Client: What is the starting design, and how does it sit on its target, an Rrf2 family transcriptional regulator from Thermodesulfobacterium?

Target: MEFTAAQDYAIRMVLYLSCIYLYQGKTIASREEICRTMGIPKAFLAKIAQFLEKAGILTIKRGKTGGYQLLKKPSQISLLEVVEAFEGPITFTRCFIKKEQCKRIEFCPVNKVLHEINECFREKLSSYTFDKLAEAEILALKKE

Starting nanobody: EVQLVESGGGLVQAGGSLRLSCVASGINYNSDRMAWYRQPPGNERDWVATILKEVGFYADSVKGRFTVSRDNAKNTLYLQMNSLEPEDTATYYCWDVDREIWGQGTLVTVSS

Folding the sequences together gives this model.
């Protein structure tokens, strides 16, 4: 299992905005700045930003000083929130989404195990916030 | 309740040095992220430096000239300012990044 390209780029975008907020005294960054710094194709960034704005994670500012700005503090943004902004709750099996299509839902031991694993995975992702991820990022960059 | 008090400002000639201090008060005060900002006369407040634990991050305009540091035993944040230029003239503020608390400011004037 792997994250989609959109999820990977969204994580990069939120991480960058978190780092500049916490360590550079900067609340807003342009599309060009984010794309150049984080290696995000411009074609993806606008779409990613719309999903993140709809999820309440960032806002899009218009005008000559415009760009992208976090809507809440990095400590209030979890990795899970960013990942699920694109396709809703993470699921391993179609039974999680379309229960009517699985005749075995009530008694399937494989489905029960996968549900438990899915909940553990979501809990782990929700435990990581972007203030801690930004801290790890900036310290790693400083070592180089 | 936490209060931040800056000191060490004053008048200095270009090329000179100053060290600013920011003393934090409060029972069990512990903040990993602290910052310095400055407000030049008639301008908006600009970011100068941030410290995370013992690691400093600097605006390009002050890199190599300013050093941020801390003494946790004294709850004090420092800004060592060397090779001062007239453009460094501003009121300097201490900022607790996580608590979002400002100090009252200390004025630095650099004469040419």

Consultant: The structures and binding outcomes here are all predictions, with no affinity measurements behind them. Numbering is sequential along each chain.

The nanobody covers the target's Y21 to G25, where a helix runs into a loop, and the helical stretch around E135 to K142. In CDR1, R33 touches target L22, hydrogen-bonds to Y23 and forms salt bridges with D131 and E135. Framework W47 lies against target Y23, Q24 and G25. CDR2's T50, L52 and F57 also meet Y23, while K53 pairs with target E135 and V55 and G56 reach K142. In CDR3, E100 engages target Y21 and K73.

Client: What does the first step, R33D+G56R+F57Y+V97W in the nanobody, do?

Consultant: It comes out behind in the prediction, and the start remains the working design. The variant cannot be placed reliably, so its contacts are unknown. Putting aspartate where R33 paired with the target's acidic D131 and E135 could cause repulsion, but the other replacements may contribute.

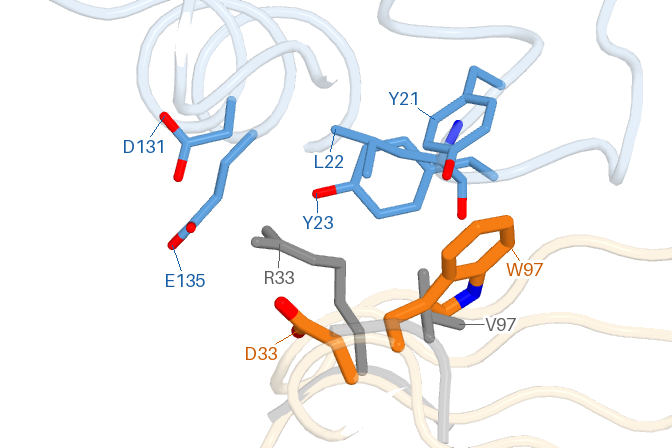
R33D and V97W overlaid on the earlier pose near target Y23, D131 and E135, with old side chains gray, new ones orange and target residues blue. These views use one predicted model apiece and draw its polar contacts as dashes; the text goes by what most predictions agree on, which may be fewer bonds.

Client: And N28G+L52F+V97F+R99N?

Consultant: This comes out ahead in the prediction and becomes the working design. In CDR3, V97 only grazed target L22, whereas F97 lies across Y23, Q24 and G25. F52 keeps leucine's contacts with target Y23, E135 and L139. The larger rings plausibly cover these surfaces better, though neither is tested alone. Positions 28 and 99 make no lasting contact before or after.

R33 loses its salt bridges and its bond to Y23, while R33, framework Y37 and T50 gain hydrogen bonds to the target backbone at L22, Q24 and Y23, respectively.

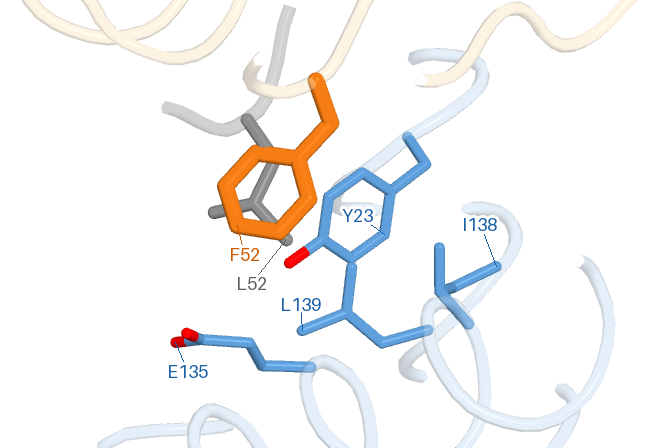
L52F beside target Y23, E135, I138 and L139.

Client: What about N30S+E54D?

Consultant: The prediction comes out about level, so the working design stays. Neither position, in CDR1 and CDR2 respectively, holds a steady contact with either side chain, which probably explains the indifference.

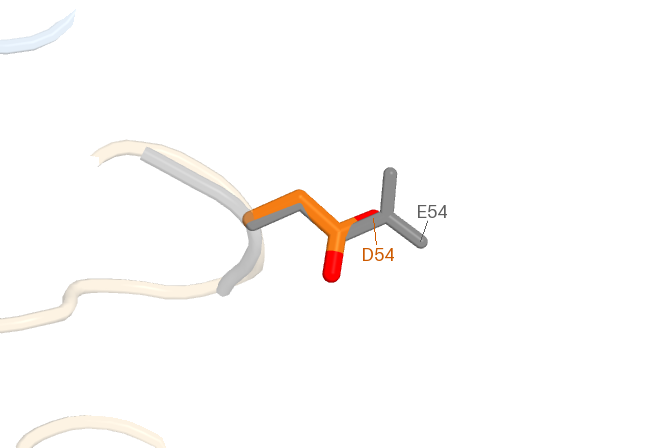
E54D, with no target residue near enough to draw.

Client: How does R33Y+F57T fare?

Consultant: It comes out far behind in the prediction, with no dependable placement. R33 bonded to the target's L22 backbone, and F57 touched I138. Tyrosine may be unable to reproduce that bond, and threonine offers much less nonpolar surface.

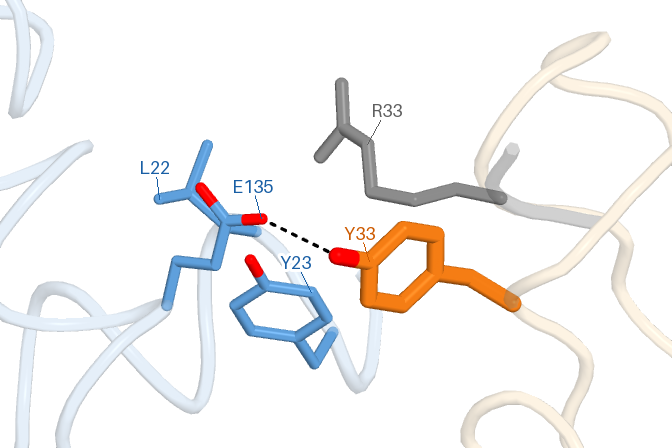
R33Y near target L22, Y23 and E135.

Client: And F52Y+V55I+G56S+F57Y, all in CDR2?

Consultant: Far behind in the prediction, and its position on the target is uncertain. The replacements add hydroxyls or bulk to a loop that met target Y23, I138, L139 and K142. Crowding is possible, but the culprit cannot be identified.

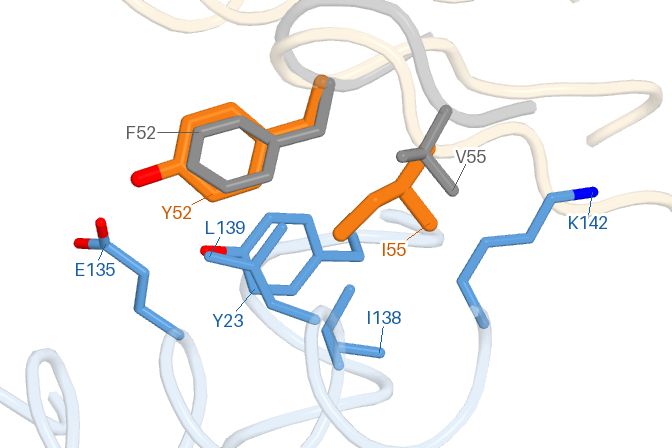
V55I and F52Y overlaid on the earlier pose near target Y23, I138 and K142.

Client: What happens with N30E+F52L+G56P+F97G?

Consultant: The prediction puts it far behind, without a trustworthy pose. It removes the rings at 52 and 97 that both touched target Y23. Proline also restricts the backbone where a flexible glycine brushed target K142, so lost coverage and a distorted loop are both plausible.

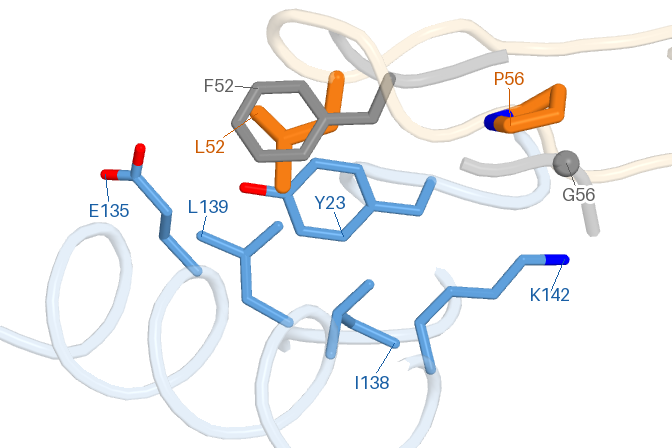
F52L and G56P near target Y23, L139 and K142.

Client: And F52W+V55A+G56P+F97H?

Consultant: This comes out far behind in the prediction too, with its placement unresolved. Tryptophan may be too large for F52's spot, alanine shortens the side chain touching target K142, and histidine makes the ring over Y23 to G25 more polar. The proline recurs, again in company.

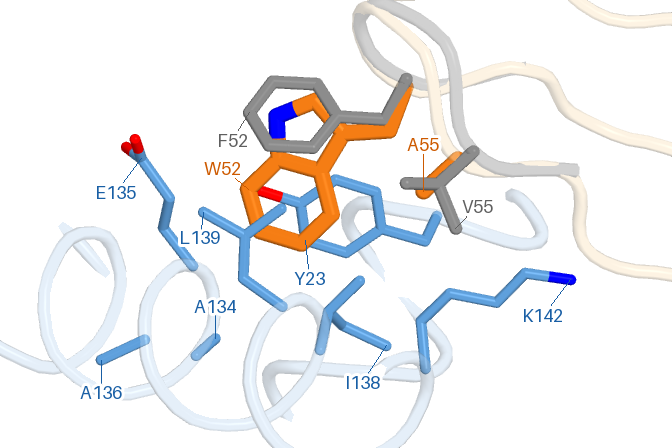
F52W and V55A overlaid on the earlier pose near target Y23, E135 and K142.

Client: What of R33T+F52V+K53G+F97K?

Consultant: It lands far behind in the prediction, and no clear pose emerges. It removes R33's long donor side chain, both rings against target Y23, and the lysine that paired with E135. Any of these losses could matter.

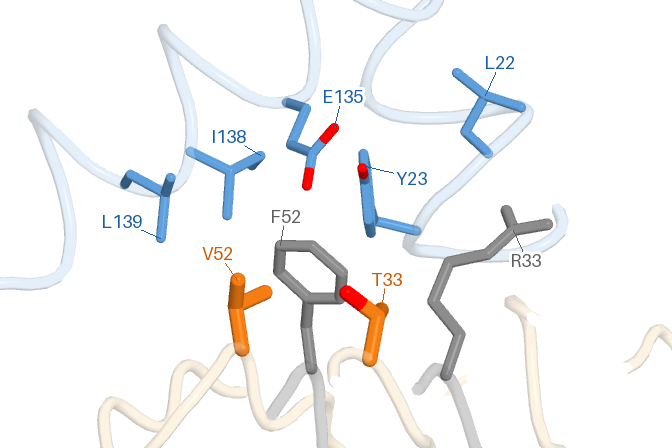
F52V and R33T near target L22, Y23 and E135.

Client: How about T50S+F57L?

Consultant: That comes out far ahead in the prediction and is carried forward. F57 touched target I138, whereas L57 reaches both I138 and Y23, and V55 now meets I138 as well. S50 keeps the hydrogen bond to the target's Y23 backbone but loses threonine's packing there. Leucine's branched shape may fit between Y23 and I138 better than a flat ring, although the replacements arrive together.

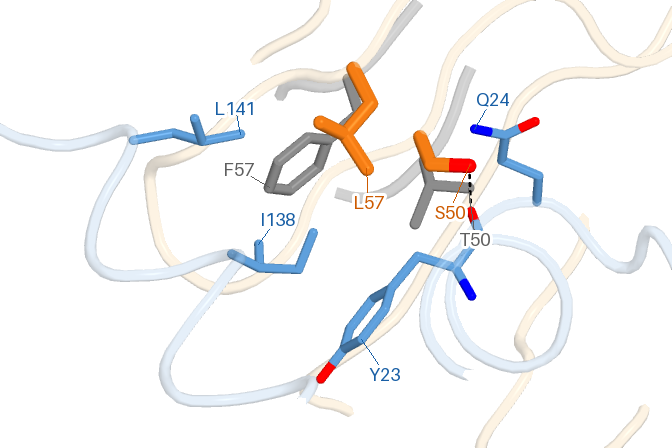
F57L and T50S beside target Y23, Q24 and I138.

Client: And K53W+E54Y+L57D+F97M?

Consultant: It falls far behind in the prediction and cannot be positioned with confidence. In the working design, K53 touches target L139 and E54 now pairs with K142; both become bulky aromatics. F97 loses its ring, and aspartate brings a charge to L57's nonpolar spot, which is probably costly.

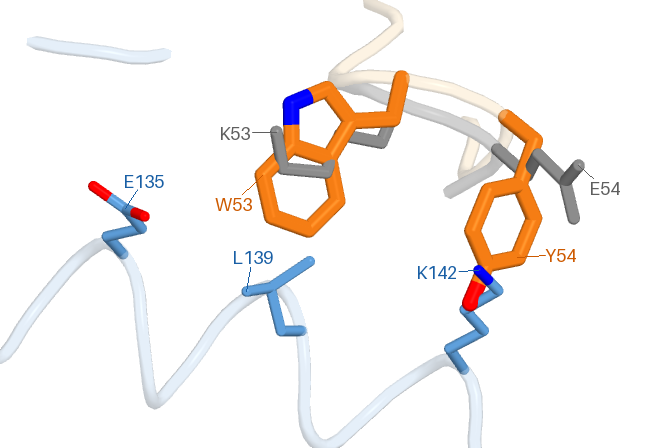
E54Y and K53W overlaid on the earlier pose near target E135, L139 and K142.

Client: What does E54D+L57I do?

Consultant: It comes out roughly even in the prediction and is not kept. D54 preserves the salt bridge to target K142 and also rests against it. I57 holds target I138 but loses Y23. Either both changes are mild or they offset each other.

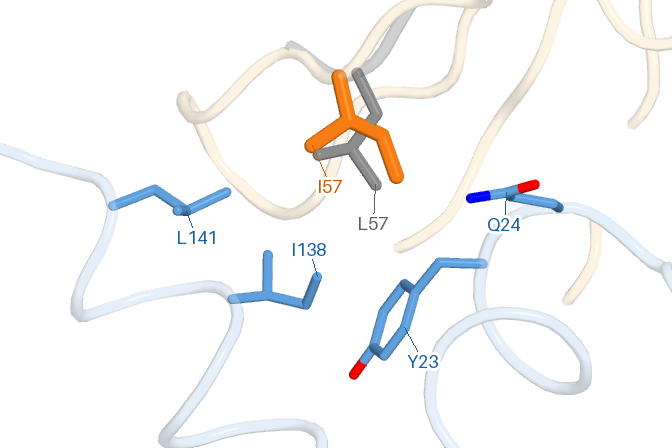
L57I near target Y23, I138 and L141.

Client: And R33Y+S50I+V55L+F97Q?

Consultant: The variant comes out far behind in the prediction, lacking a reliable pose. R33 and S50 both bonded to the target backbone, and isoleucine has no hydroxyl to offer. Leucine may also fit poorly where V55 met target I138, L141 and K142, while glutamine gives up F97's ring.

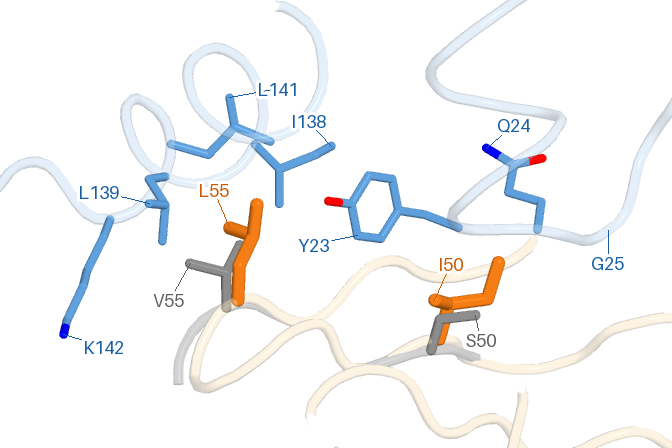
V55L and S50I overlaid on the earlier pose near target Y23, I138 and K142.

Client: What about F52Y+E54D+L57I+F97Y?

Consultant: It comes out behind in the prediction. Y52 gains a hydrogen bond to target E135 and contact with I138, and Y97 bonds to the backbone from Y23 to G25. D54 and I57 keep the partners of the residues they replace, so the contacts do not explain the decline. Since E54D+L57I alone was level, suspicion falls on the tyrosines, whose hydroxyls may cost more to strip of water than their bonds repay.

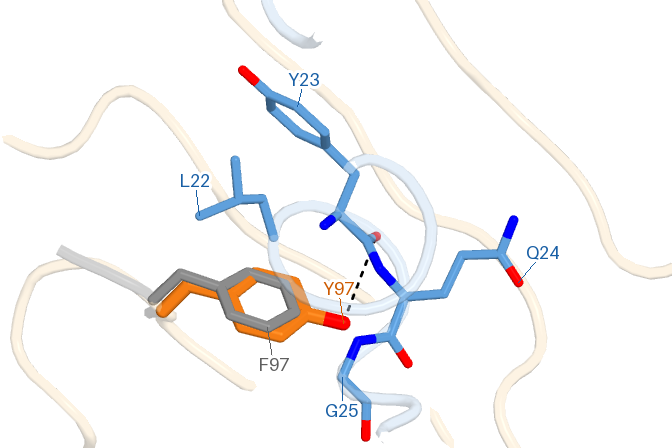
F97Y beside target Y23, Q24 and G25.

Client: And R33M+V55I?

Consultant: Far behind in the prediction, with no convincing placement. Methionine is long but cannot donate arginine's hydrogen bond to the target's L22 backbone. Isoleucine adds bulk against target I138, L141 and K142. Either could be responsible.

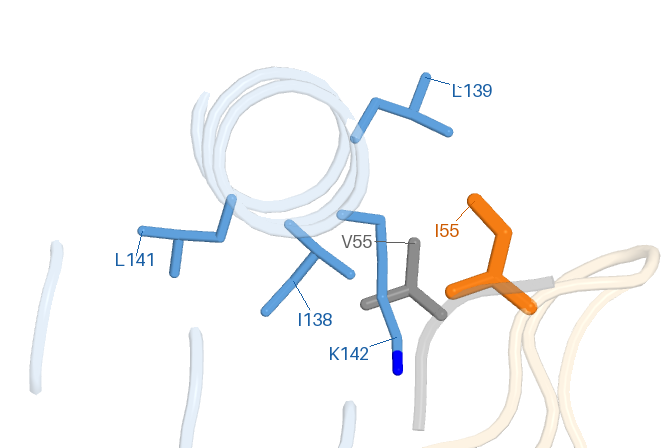
V55I near target I138, L141 and K142.

Client: How does S50T+E54G do?

Consultant: It comes out ahead in the prediction and takes over as the working design. Threonine, back at 50, keeps the bond to the target's Y23 backbone and regains packing against that residue. G54 gives up the salt bridge to target K142, but K53 gains a backbone hydrogen bond to K142. Glycine may let the loop settle differently, though its share cannot be separated from threonine's.

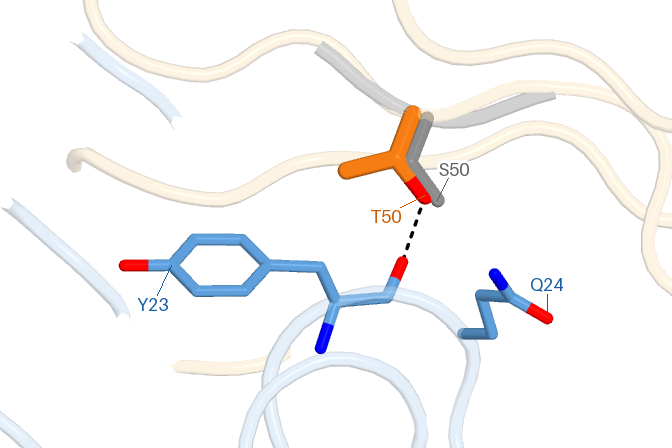
S50T beside target Y23 and Q24.

Client: And R33A+L57A?

Consultant: The prediction leaves this far behind, its pose uncertain. Both side chains touched target Y23, with R33 also bonding to L22 and L57 meeting I138. Alanines are probably too short to maintain those contacts.

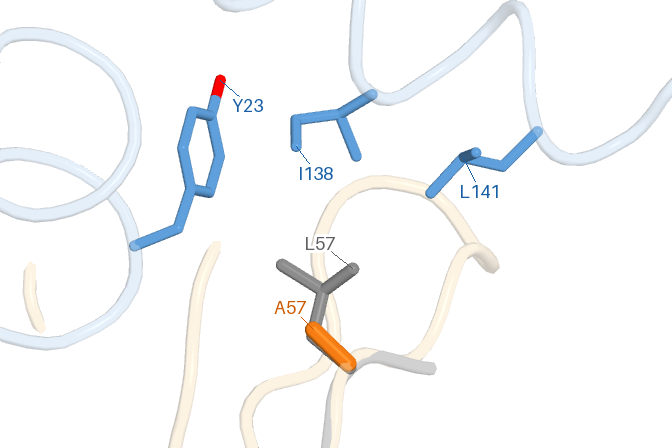
L57A overlaid on the earlier pose near target Y23, I138 and L141.

Client: What happens with F52L+K53E?

Consultant: It comes out far behind in the prediction. K53's salt bridge with target E135 gives way to two negative charges close together, though E53 retains the L139 contact and the backbone bond to K142. L52 loses touch with target E135, and F97 with G25. Repulsion is a likely cause, perhaps compounded by the smaller side chain at 52.

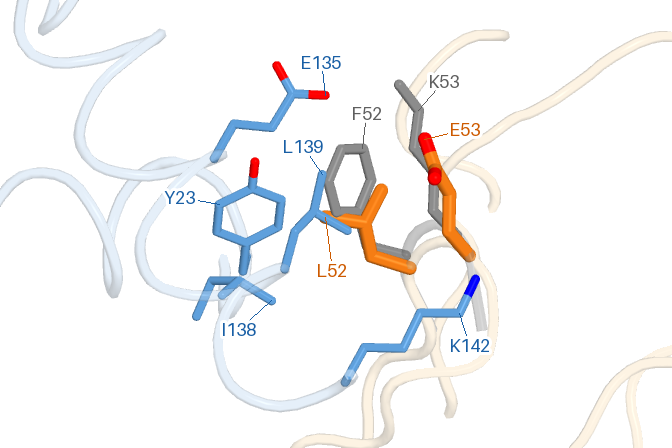
F52L and K53E near target Y23, E135 and L139.

Client: And R33E+F52Y?

Consultant: This comes out behind in the prediction. E33 still touches target Y23 but loses the bond to L22's backbone. Y52 hydrogen-bonds to target E135 and loses I138, while the nanobody's D60 gains a salt bridge with target R36. The new polar contacts apparently fail to make up for what is lost.

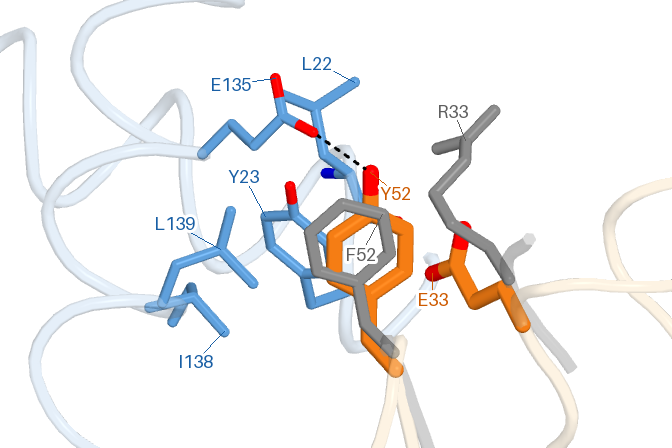
F52Y and R33E near target L22, Y23 and E135.

Client: Which design is best overall?

Consultant: The working design after S50T+E54G, which differs from the start by N28G+L52F+E54G+F57L+V97F+R99N. It comes out far ahead of the start in the prediction, with moderate confidence in its interface.

Final nanobody: EVQLVESGGGLVQAGGSLRLSCVASGIGYNSDRMAWYRQPPGNERDWVATIFKGVGLYADSVKGRFTVSRDNAKNTLYLQMNSLEPEDTATYYCWDFDNEIWGQGTLVTVSS

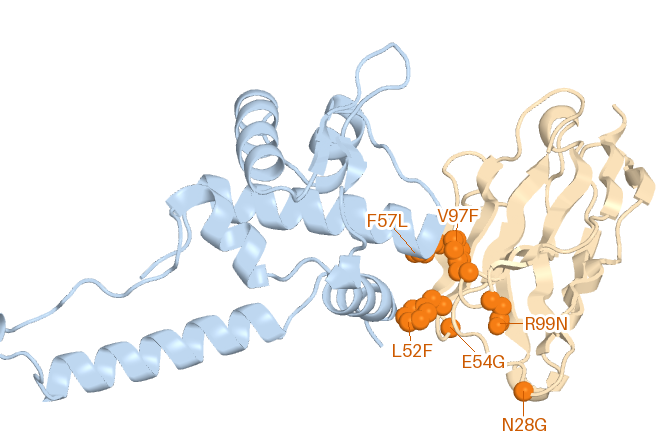
The final complex, with the target pale blue, the nanobody pale orange and side chains that differ from the start as orange spheres.

Client: So what does this target want from a binder?

Consultant: The predictions favor nonpolar coverage of target Y23 and the helical face at I138, L139 and L141. On the nanobody, that means phenylalanine at 52 and 97, a compact valine at 55, and leucine at 57, where isoleucine also seems tolerable.

They also favor hydrogen bonds to the target backbone from L22 to Q24, supplied by R33, a small hydroxyl side chain such as threonine at 50, and framework Y37, with W47 resting on Q24. Lysine at 53 complements target E135, whereas a salt bridge from 54 appears dispensable.

The predictions discourage replacing R33, putting an acid at 53 or 57, shrinking the rings at 52 and 97 or giving them hydroxyls, and placing proline at 56. These warnings all come from combined replacements, so each is an inference about the individual position.